# Nanobody variants against a bacterial Killer protein

The target was the bacterial Killer protein: MIKSFRHKGLRVFFETSSTRGINAAHAPRLKRQLFALDEAKIPTDMDIPGYHLHELKGDLAGHWSIRVSGNWRMTFRFDGEDAELIDYQDYH

The starting nanobody, numbered sequentially rather than by an antibody scheme, was: QVQLQESGGGLVQPGGSLRLSCAASGFTFSNELMYWVRQAPEKGLEWVSTIMSSGKRKYYKESVKGRFTVSRDNAKNTLYLQMNSLKPEDAAQYYCATVLMTSPYEDKEYRGQGTQVTVSS

The two are predicted to dock like this:
Amino acid sequence: MIKSFRHKGLRVFFETSSTRGINAAHAPRLKRQLFALDEAKIPTDMDIPGYHLHELKGDLAGHWSIRVSGNWRMTFRFDGEDAELIDYQDYH
Amino acid sequence: QVQLQESGGGLVQPGGSLRLSCAASGFTFSNELMYWVRQAPEKGLEWVSTIMSSGKRKYYKESVKGRFTVSRDNAKNTLYLQMNSLKPEDAAQYYCATVLMTSPYEDKEYRGQGTQVTVSS
Repeated sequence: MIKSFRHKGLRVFFETSSTRGINAAHAPRLKRQLFALDEAKIPTDMDIPGYHLHELKGDLAGHWSIRVSGNWRMTFRFDGEDAELIDYQDYH
Repeated sequence: QVQLQESGGGLVQPGGSLRLSCAASGFTFSNELMYWVRQAPEKGLEWVSTIMSSGKRKYYKESVKGRFTVSRDNAKNTLYLQMNSLKPEDAAQYYCATVLMTSPYEDKEYRGQGTQVTVSS
């Protein structure tokens, strides 16, 4: 279950479907990815074809990344069965 | 083929109630989030409510909280919207919708043809 976001615009999109704080072209992808993440219980539940799930290193050790589009990624960590600190940014 | 068919719209007086239905086929309904959007003439689409796949988690636009209830019957592949205390500002074409993965790299929104809700003054 999703418990928290680092990205304010993504949180608003998840809660209200408003695209004002995200790239509107990503909206169908983000909606489906957030749905999957809210239902996920462990990080590997996000190992979905095309998402390119991988664990991050360095400052984000223990966080995971999935591909939204191009260089854009959604990142998150798990605490038990809950996803938290959901973020969304361009990683060029 | 994905099909979404809304029904249950009509003309109602202010303060009245309607129950919308959406019959779904062509995908595994019980695995997917569903949502309602609406569009009044010359306005953009406005999100109304979302329900998660199990039906346990529900989200509402602030202006409809306490008046509208979204629900689903996964055995019947049907989405519902119970609309109570209807106001003139709720008059719109109502669509049910979902987002499905069409390839590993592409997701697509599907909407039905809609059902008209009219609230007489």

All structures and changes in binding described here were computed, not measured.

1. The first design combined Tyr59→Arg, Pro104→His and Asp107→Met in the nanobody. Tyr59 had only grazed the target. Pro104 had rested on target Pro49 and made a backbone hydrogen bond to target Arg29, with which Asp107 formed a salt bridge. Predicted binding was far weaker than for the start, which remained the current lead. No reliable pose emerged; losing the salt bridge was one plausible cause.

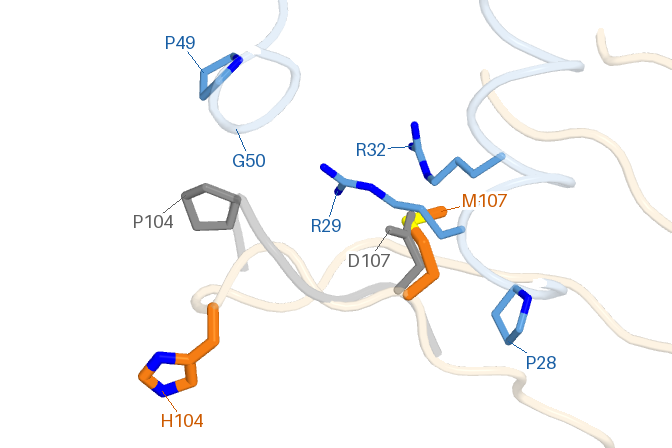
Asp107→Met and Pro104→His are laid onto the earlier pose near target Pro28, Arg29 and Pro49, with old side chains gray, new ones orange and target residues blue. These views use one predicted model apiece and draw its polar contacts as dashes; the text follows the consensus of the predictions, so the two can differ.

2. Next came Leu33→Asp, Met52→Lys and Arg57→Asp. Leu33 and Met52 had both leaned on target Phe35, while Arg57 had paired with target Asp38. The result was a large predicted loss, with no dependable binding mode. Charges around an aromatic ring and an acid facing another acid could each have contributed.

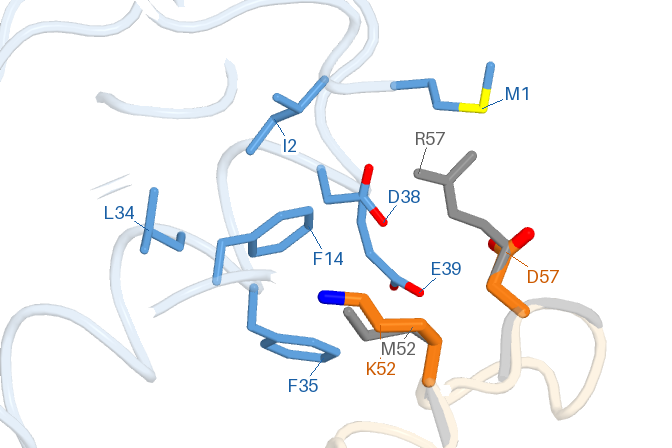
Met52→Lys and Arg57→Asp are overlaid on the earlier pose beside target Phe14, Phe35 and Asp38.

3. Tyr105→Gln replaced a CDR3 ring that had lain against target Gly50. Predicted binding was essentially unchanged, and the mutation was not kept. The glutamine only brushed target Arg29, while CDR2 gained contacts with target Asp38 and Glu39. The ring seemed dispensable.

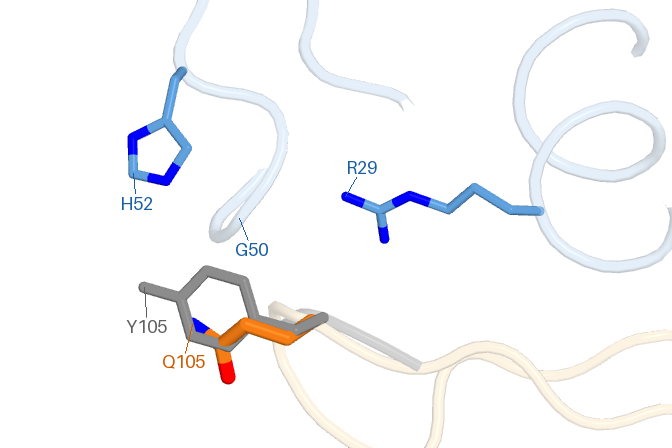
Tyr105→Gln is shown with target Arg29, Gly50 and His52.

4. Val99→Asp put a charge in CDR3 where valine had touched Pro28, on a target helix. This was expected to reduce affinity. The variant could not be placed with confidence; a carboxylate was probably a poor substitute for a nonpolar group against the proline ring.

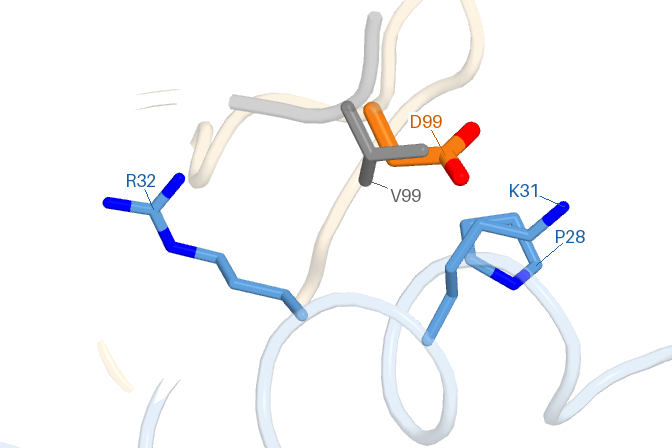
Val99→Asp appears beside target Pro28, Lys31 and Arg32.

5. Tyr35→Glu, Tyr59→His and Asp107→Trp came together. Tyr35 had rested on target Lys31, Tyr59 had made only glancing contact, and Asp107 had paired with target Arg29. Predicted affinity fell sharply, and the pose was uncertain. Exchanging a charge partner for a bulky ring may have mattered, although its effect was not isolated.

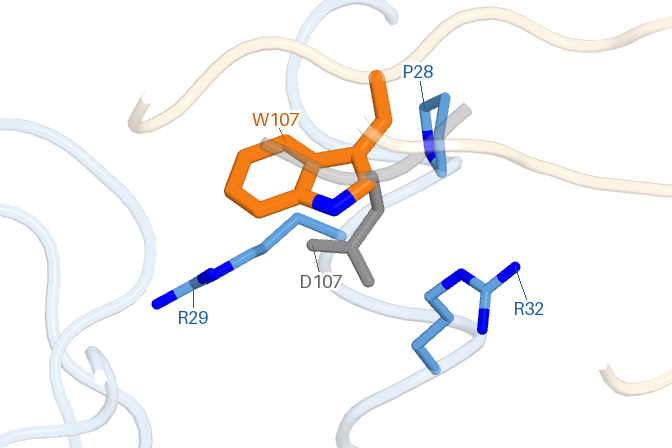
Asp107→Trp is drawn with target Pro28, Arg29 and Arg32.

6. Met101→Gln changed a CDR3 residue that had nestled against Ile48 and Tyr51 in a target loop. Predicted binding was stronger, and this design became the current lead. Gln101 lay against target Arg32 and hydrogen-bonded to the backbone of target Pro49, while the backbone of binder Val99 gained a hydrogen bond to that arginine. An amide of similar reach to methionine apparently suited a site offering a polar backbone group.

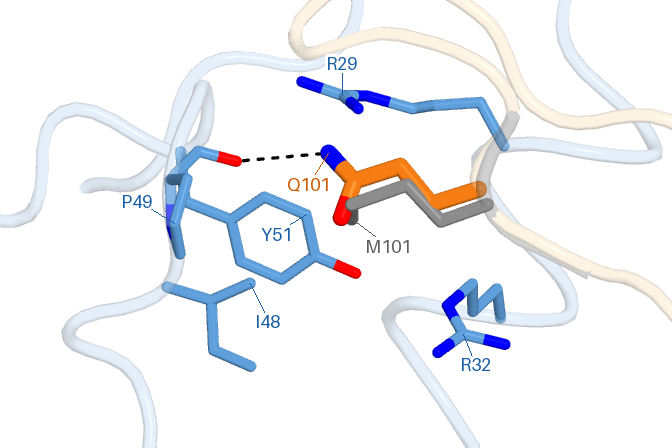
Met101→Gln is shown among target Arg32, Ile48, Pro49 and Tyr51.

7. Tyr105→Asp replaced a ring that, in the current lead, sat against target His52. It brought a predicted gain and was carried forward with Gln101. Asp105 formed a salt bridge with Arg67 on a target strand, although binder Asp107 lost one with target Arg32. Since neutral glutamine here had made little difference earlier, the negative charge probably mattered more than removal of the ring.

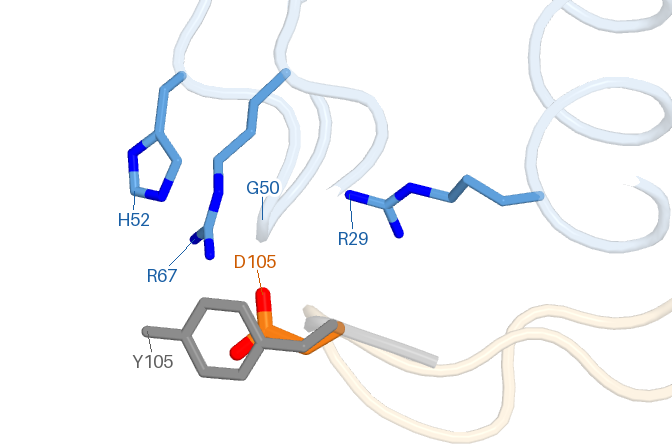
Tyr105→Asp appears with target Arg29, His52 and Arg67.

8. Val99→Asp was tried on the new lead, where the valine touched target Pro28, Lys31 and Arg32. The predicted loss was large, and no trustworthy pose was found. Despite their positive charges, lysine and arginine have long hydrocarbon stems, and these may have been what the valine used.

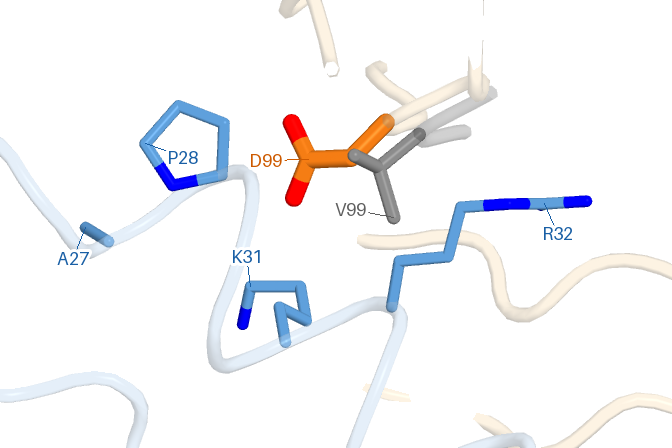
Val99→Asp is drawn near target Ala27, Pro28, Lys31 and Arg32.

9. This design joined Arg57→Val, Val99→Tyr and Pro104→His. Arg57 had held target Asp38 through a salt bridge and a hydrogen bond, Val99 had sat against the target helix, and the Pro104 backbone had bonded to target Arg29. Predicted binding was much weaker. With no settled pose to inspect, a lost charge pair and crowding at binder position 99 were only possible explanations.

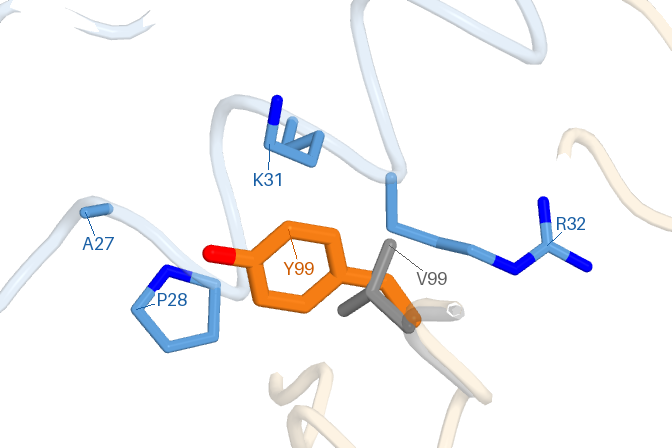
Val99→Tyr is superimposed on the earlier pose near target Pro28, Lys31 and Arg32.

10. Tyr35→Ser shortened a CDR1 side chain that had leaned on target Lys31. Predicted affinity stayed about level, so the current lead was retained. Serine hydrogen-bonded to the same lysine, while binder Arg57 lost its hydrogen bond to the backbone of target Asp38. A small polar contact seemed able to stand in for aromatic packing.

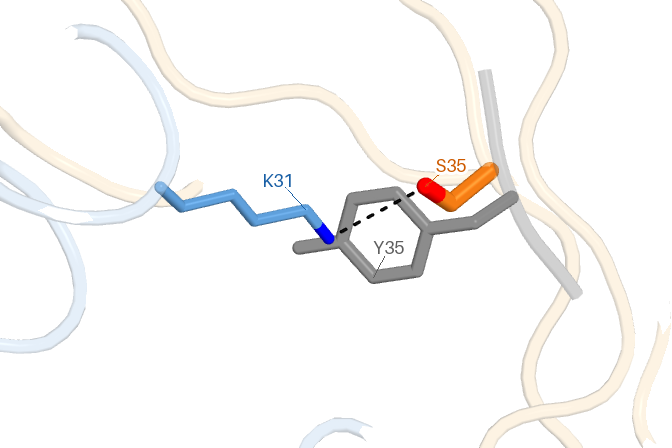
Tyr35→Ser is shown beside target Lys31.

11. Pro104→Val, Asp107→Glu and Lys108→Gln all fell in CDR3. The first two positions had engaged target Arg29, while Lys108 had skimmed target Pro28. Together they were expected to reduce affinity greatly. Yet Val104 kept the backbone hydrogen bond and Glu107 the salt bridge. Gln108 made no lasting contact, and binder Arg57 and Tyr59 lost hydrogen bonds to target Asp38. These shifts did not clearly explain so large a loss.

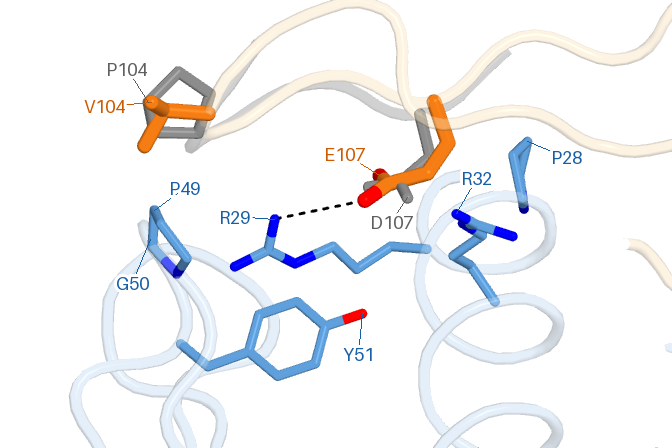
Asp107→Glu and Pro104→Val appear with target Pro28, Arg29, Arg32 and Pro49.

12. Ser53→Ala, Leu100→Trp and Pro104→Arg followed. Ser53 had touched target Phe35 and hydrogen-bonded to target Glu39, Leu100 had grazed target Arg32, and Pro104 had bonded to target Arg29. A large predicted loss resulted. Ala53 lost the bonds to the glutamate, Trp100 remained peripheral, and Arg104 kept its backbone bond while touching target Gly50. The missing hydroxyl, or an added positive charge near the target's arginines, could have been responsible.

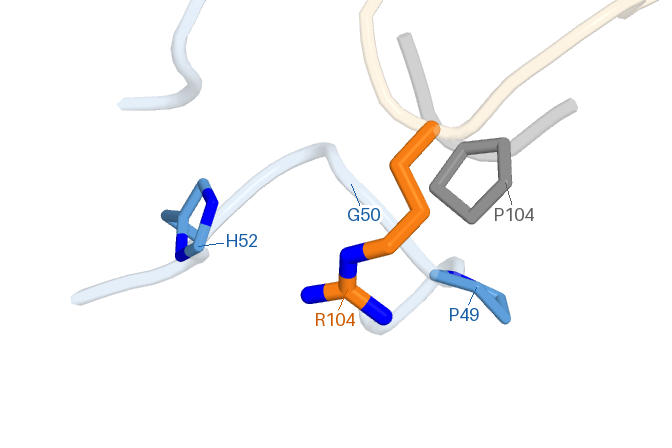
Pro104→Arg is drawn with target Pro49, Gly50 and His52.

13. Val99→Tyr, on its own, enlarged the side chain facing target Pro28, Lys31 and Arg32. Predicted binding was far weaker. Tyrosine reached the same residues, but binder Tyr35 lost contact with target Lys31, and binder Arg57 lost its hydrogen bond to the target Asp38 backbone. The ring probably fitted only by disturbing the surrounding interface.

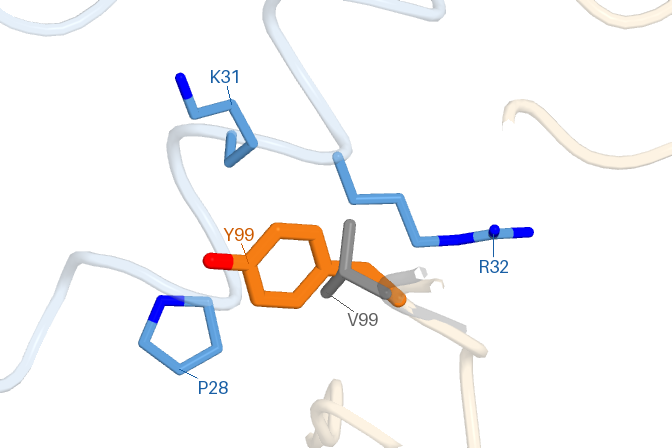
Val99→Tyr is shown against target Pro28, Lys31 and Arg32.

14. Pro104→Ser altered a residue whose backbone had hydrogen-bonded to target Arg29. The mutation was expected to reduce affinity. That bond survived, although binder Val99 lost contact with target Lys31. Proline restricts backbone rotation and may have held CDR3 in shape, which would also fit the losses in combinations placing histidine, valine or arginine here.

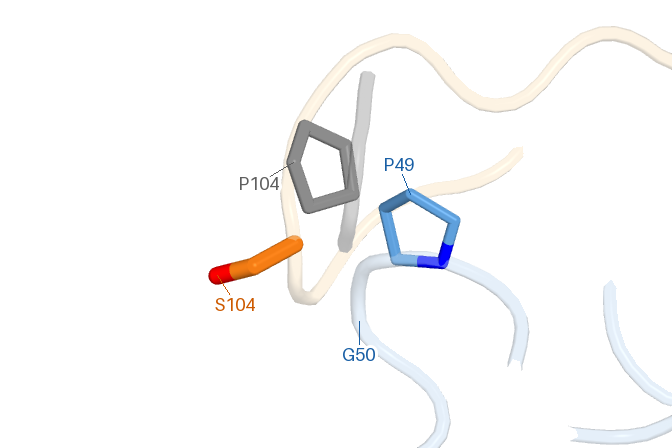
Pro104→Ser appears near target Pro49 and Gly50.

15. Asp107→Val removed the acid that had rested on target Pro28 and paired with target Arg29. Predicted affinity dropped steeply. Valine still touched both, as well as target Arg32, but could form no salt bridge. Packing alone apparently could not replace the charge.

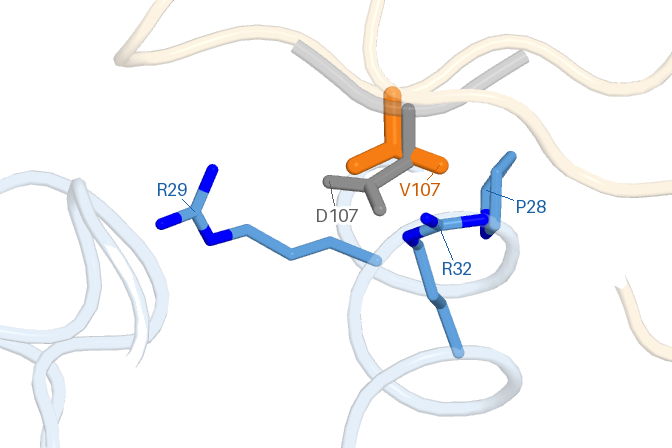
Asp107→Val is drawn among target Pro28, Arg29 and Arg32.

16. Val99→Leu lengthened the nonpolar side chain lying against target Pro28, Lys31 and Arg32. The outcome was a predicted loss. Leucine kept the same partners, so the contacts offered no explanation; valine's compact, beta-branched shape may simply have fitted better.

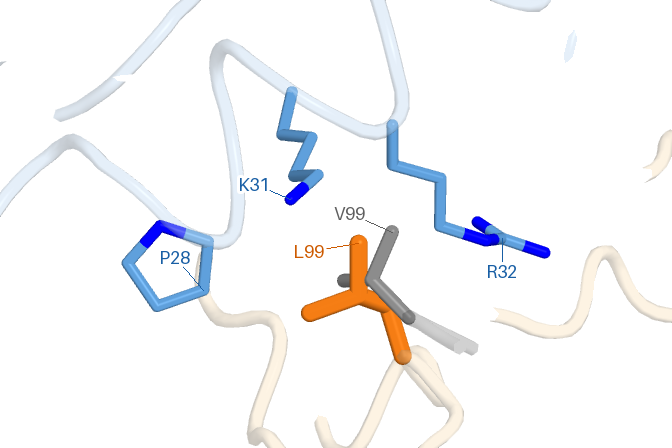
Val99→Leu is shown with target Pro28, Lys31 and Arg32.

17. Val99→Gln offered a neutral amide to the same patch of target helix. Predicted binding was much weaker, and the binding mode was unresolved. Glutamine is both longer and more polar than valine, and the other substitutions here suggested that neither property was welcome.

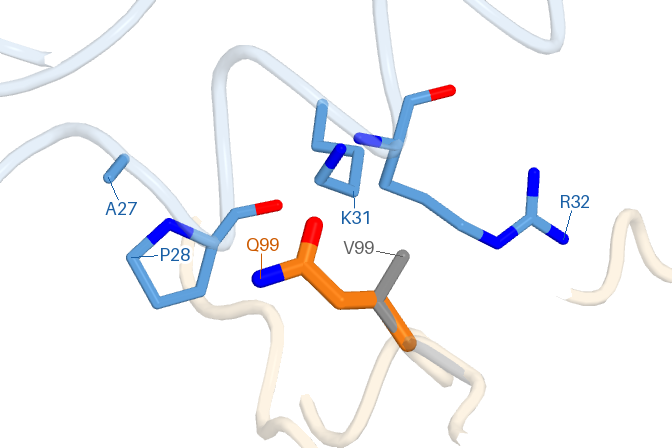
Val99→Gln is laid onto the earlier pose beside target Pro28, Lys31 and Arg32.

18. Tyr35→Ser, Met52→Asn and Tyr59→Val were combined. Tyr35 had touched target Lys31, Met52 had lain on target Phe35 and Asp38, and Tyr59 had met target Phe14 and hydrogen-bonded to target Asp38. The design was expected to enhance affinity and became the current lead. Asn52 rested against target Glu39, while Ser35 and Val59 made only light contact. Elsewhere, binder Thr50 gained a hydrogen bond to target Lys31, binder Asp107 regained its salt bridge with target Arg32, and binder Glu109 reached target Pro28, although binder Arg57 and Val99 gave up some contact. Smaller side chains may have let the nanobody settle differently. Ser35 alone had been neutral, and no single mutation could be credited.

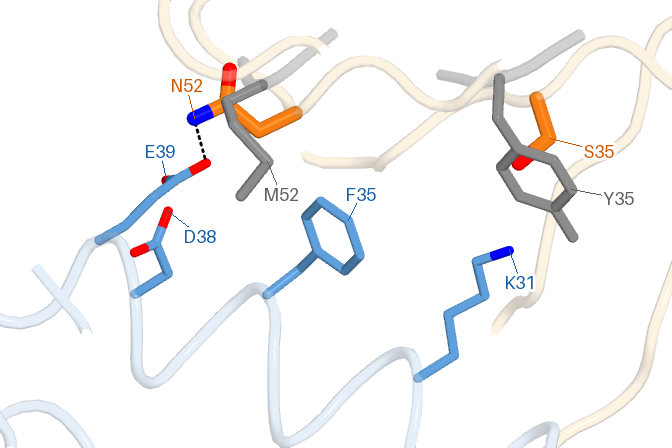
Met52→Asn and Tyr35→Ser appear with target Lys31, Phe35, Asp38 and Glu39.

19. Asp107→Tyr replaced an acid that now bridged target Arg29 and Arg32. The predicted loss was large, and the current lead stood. No credible pose emerged, but a bulky neutral ring presumably could not satisfy the arginines as the carboxylate had.

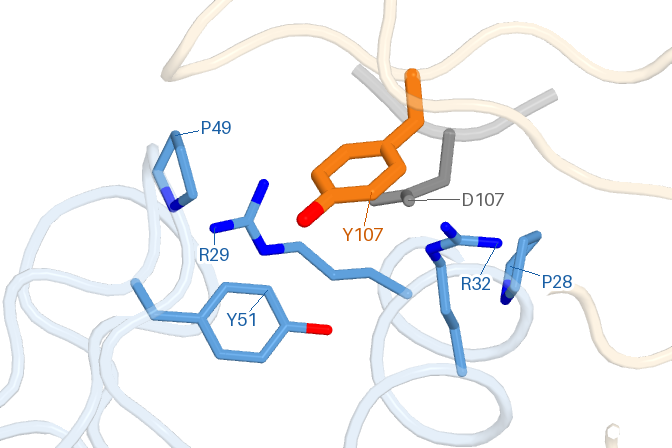
Asp107→Tyr is drawn near target Pro28, Arg29, Arg32 and Tyr51.

Design 18 was the best overall, with far stronger predicted binding than the start and a confidently modelled interface. It carried Tyr35→Ser, Met52→Asn, Tyr59→Val, Met101→Gln and Tyr105→Asp.

Its sequence was: QVQLQESGGGLVQPGGSLRLSCAASGFTFSNELMSWVRQAPEKGLEWVSTINSSGKRKVYKESVKGRFTVSRDNAKNTLYLQMNSLKPEDAAQYYCATVLQTSPDEDKEYRGQGTQVTVSS

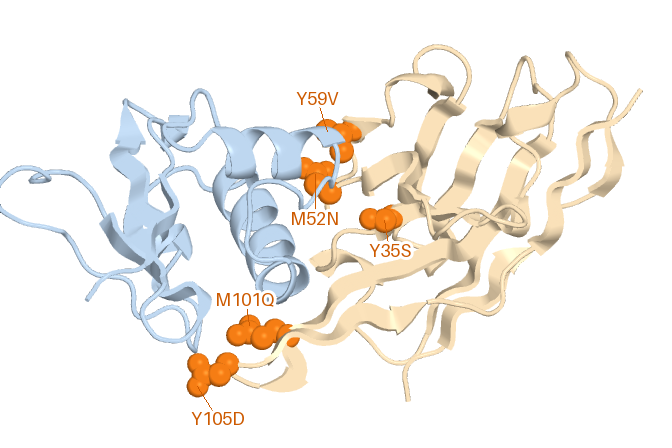
The final complex is shown with the target pale blue, the binder pale orange and side chains that differ from the start as orange spheres.

The predictions favored a binder that met the target's arginines with acids: Glu32 against target Arg32, Asp105 against target Arg67, and Asp107 against target Arg29 and Arg32. Within CDR3 they also preferred a compact, nonpolar Val99, a Gln101 amide reaching the target's loop backbone, and proline at position 104.

Across the rest of the modelled interface, binder Ser53 and Arg57 supplied a hydroxyl and a positive charge for target Glu39 and Asp38, respectively. Binder Leu33 and Thr50 covered target Lys31 and Phe35, and framework Trp47 lay on target Thr16 and Ser17, though none of these binder positions was tested alone. Smaller residues at binder positions 35, 52 and 59 were favored as a set.

The predictions argued against added bulk or polarity at binder position 99, against replacing Pro104 or Asp107, and, less certainly, against new charges beside target Phe35 or an acid facing target Asp38.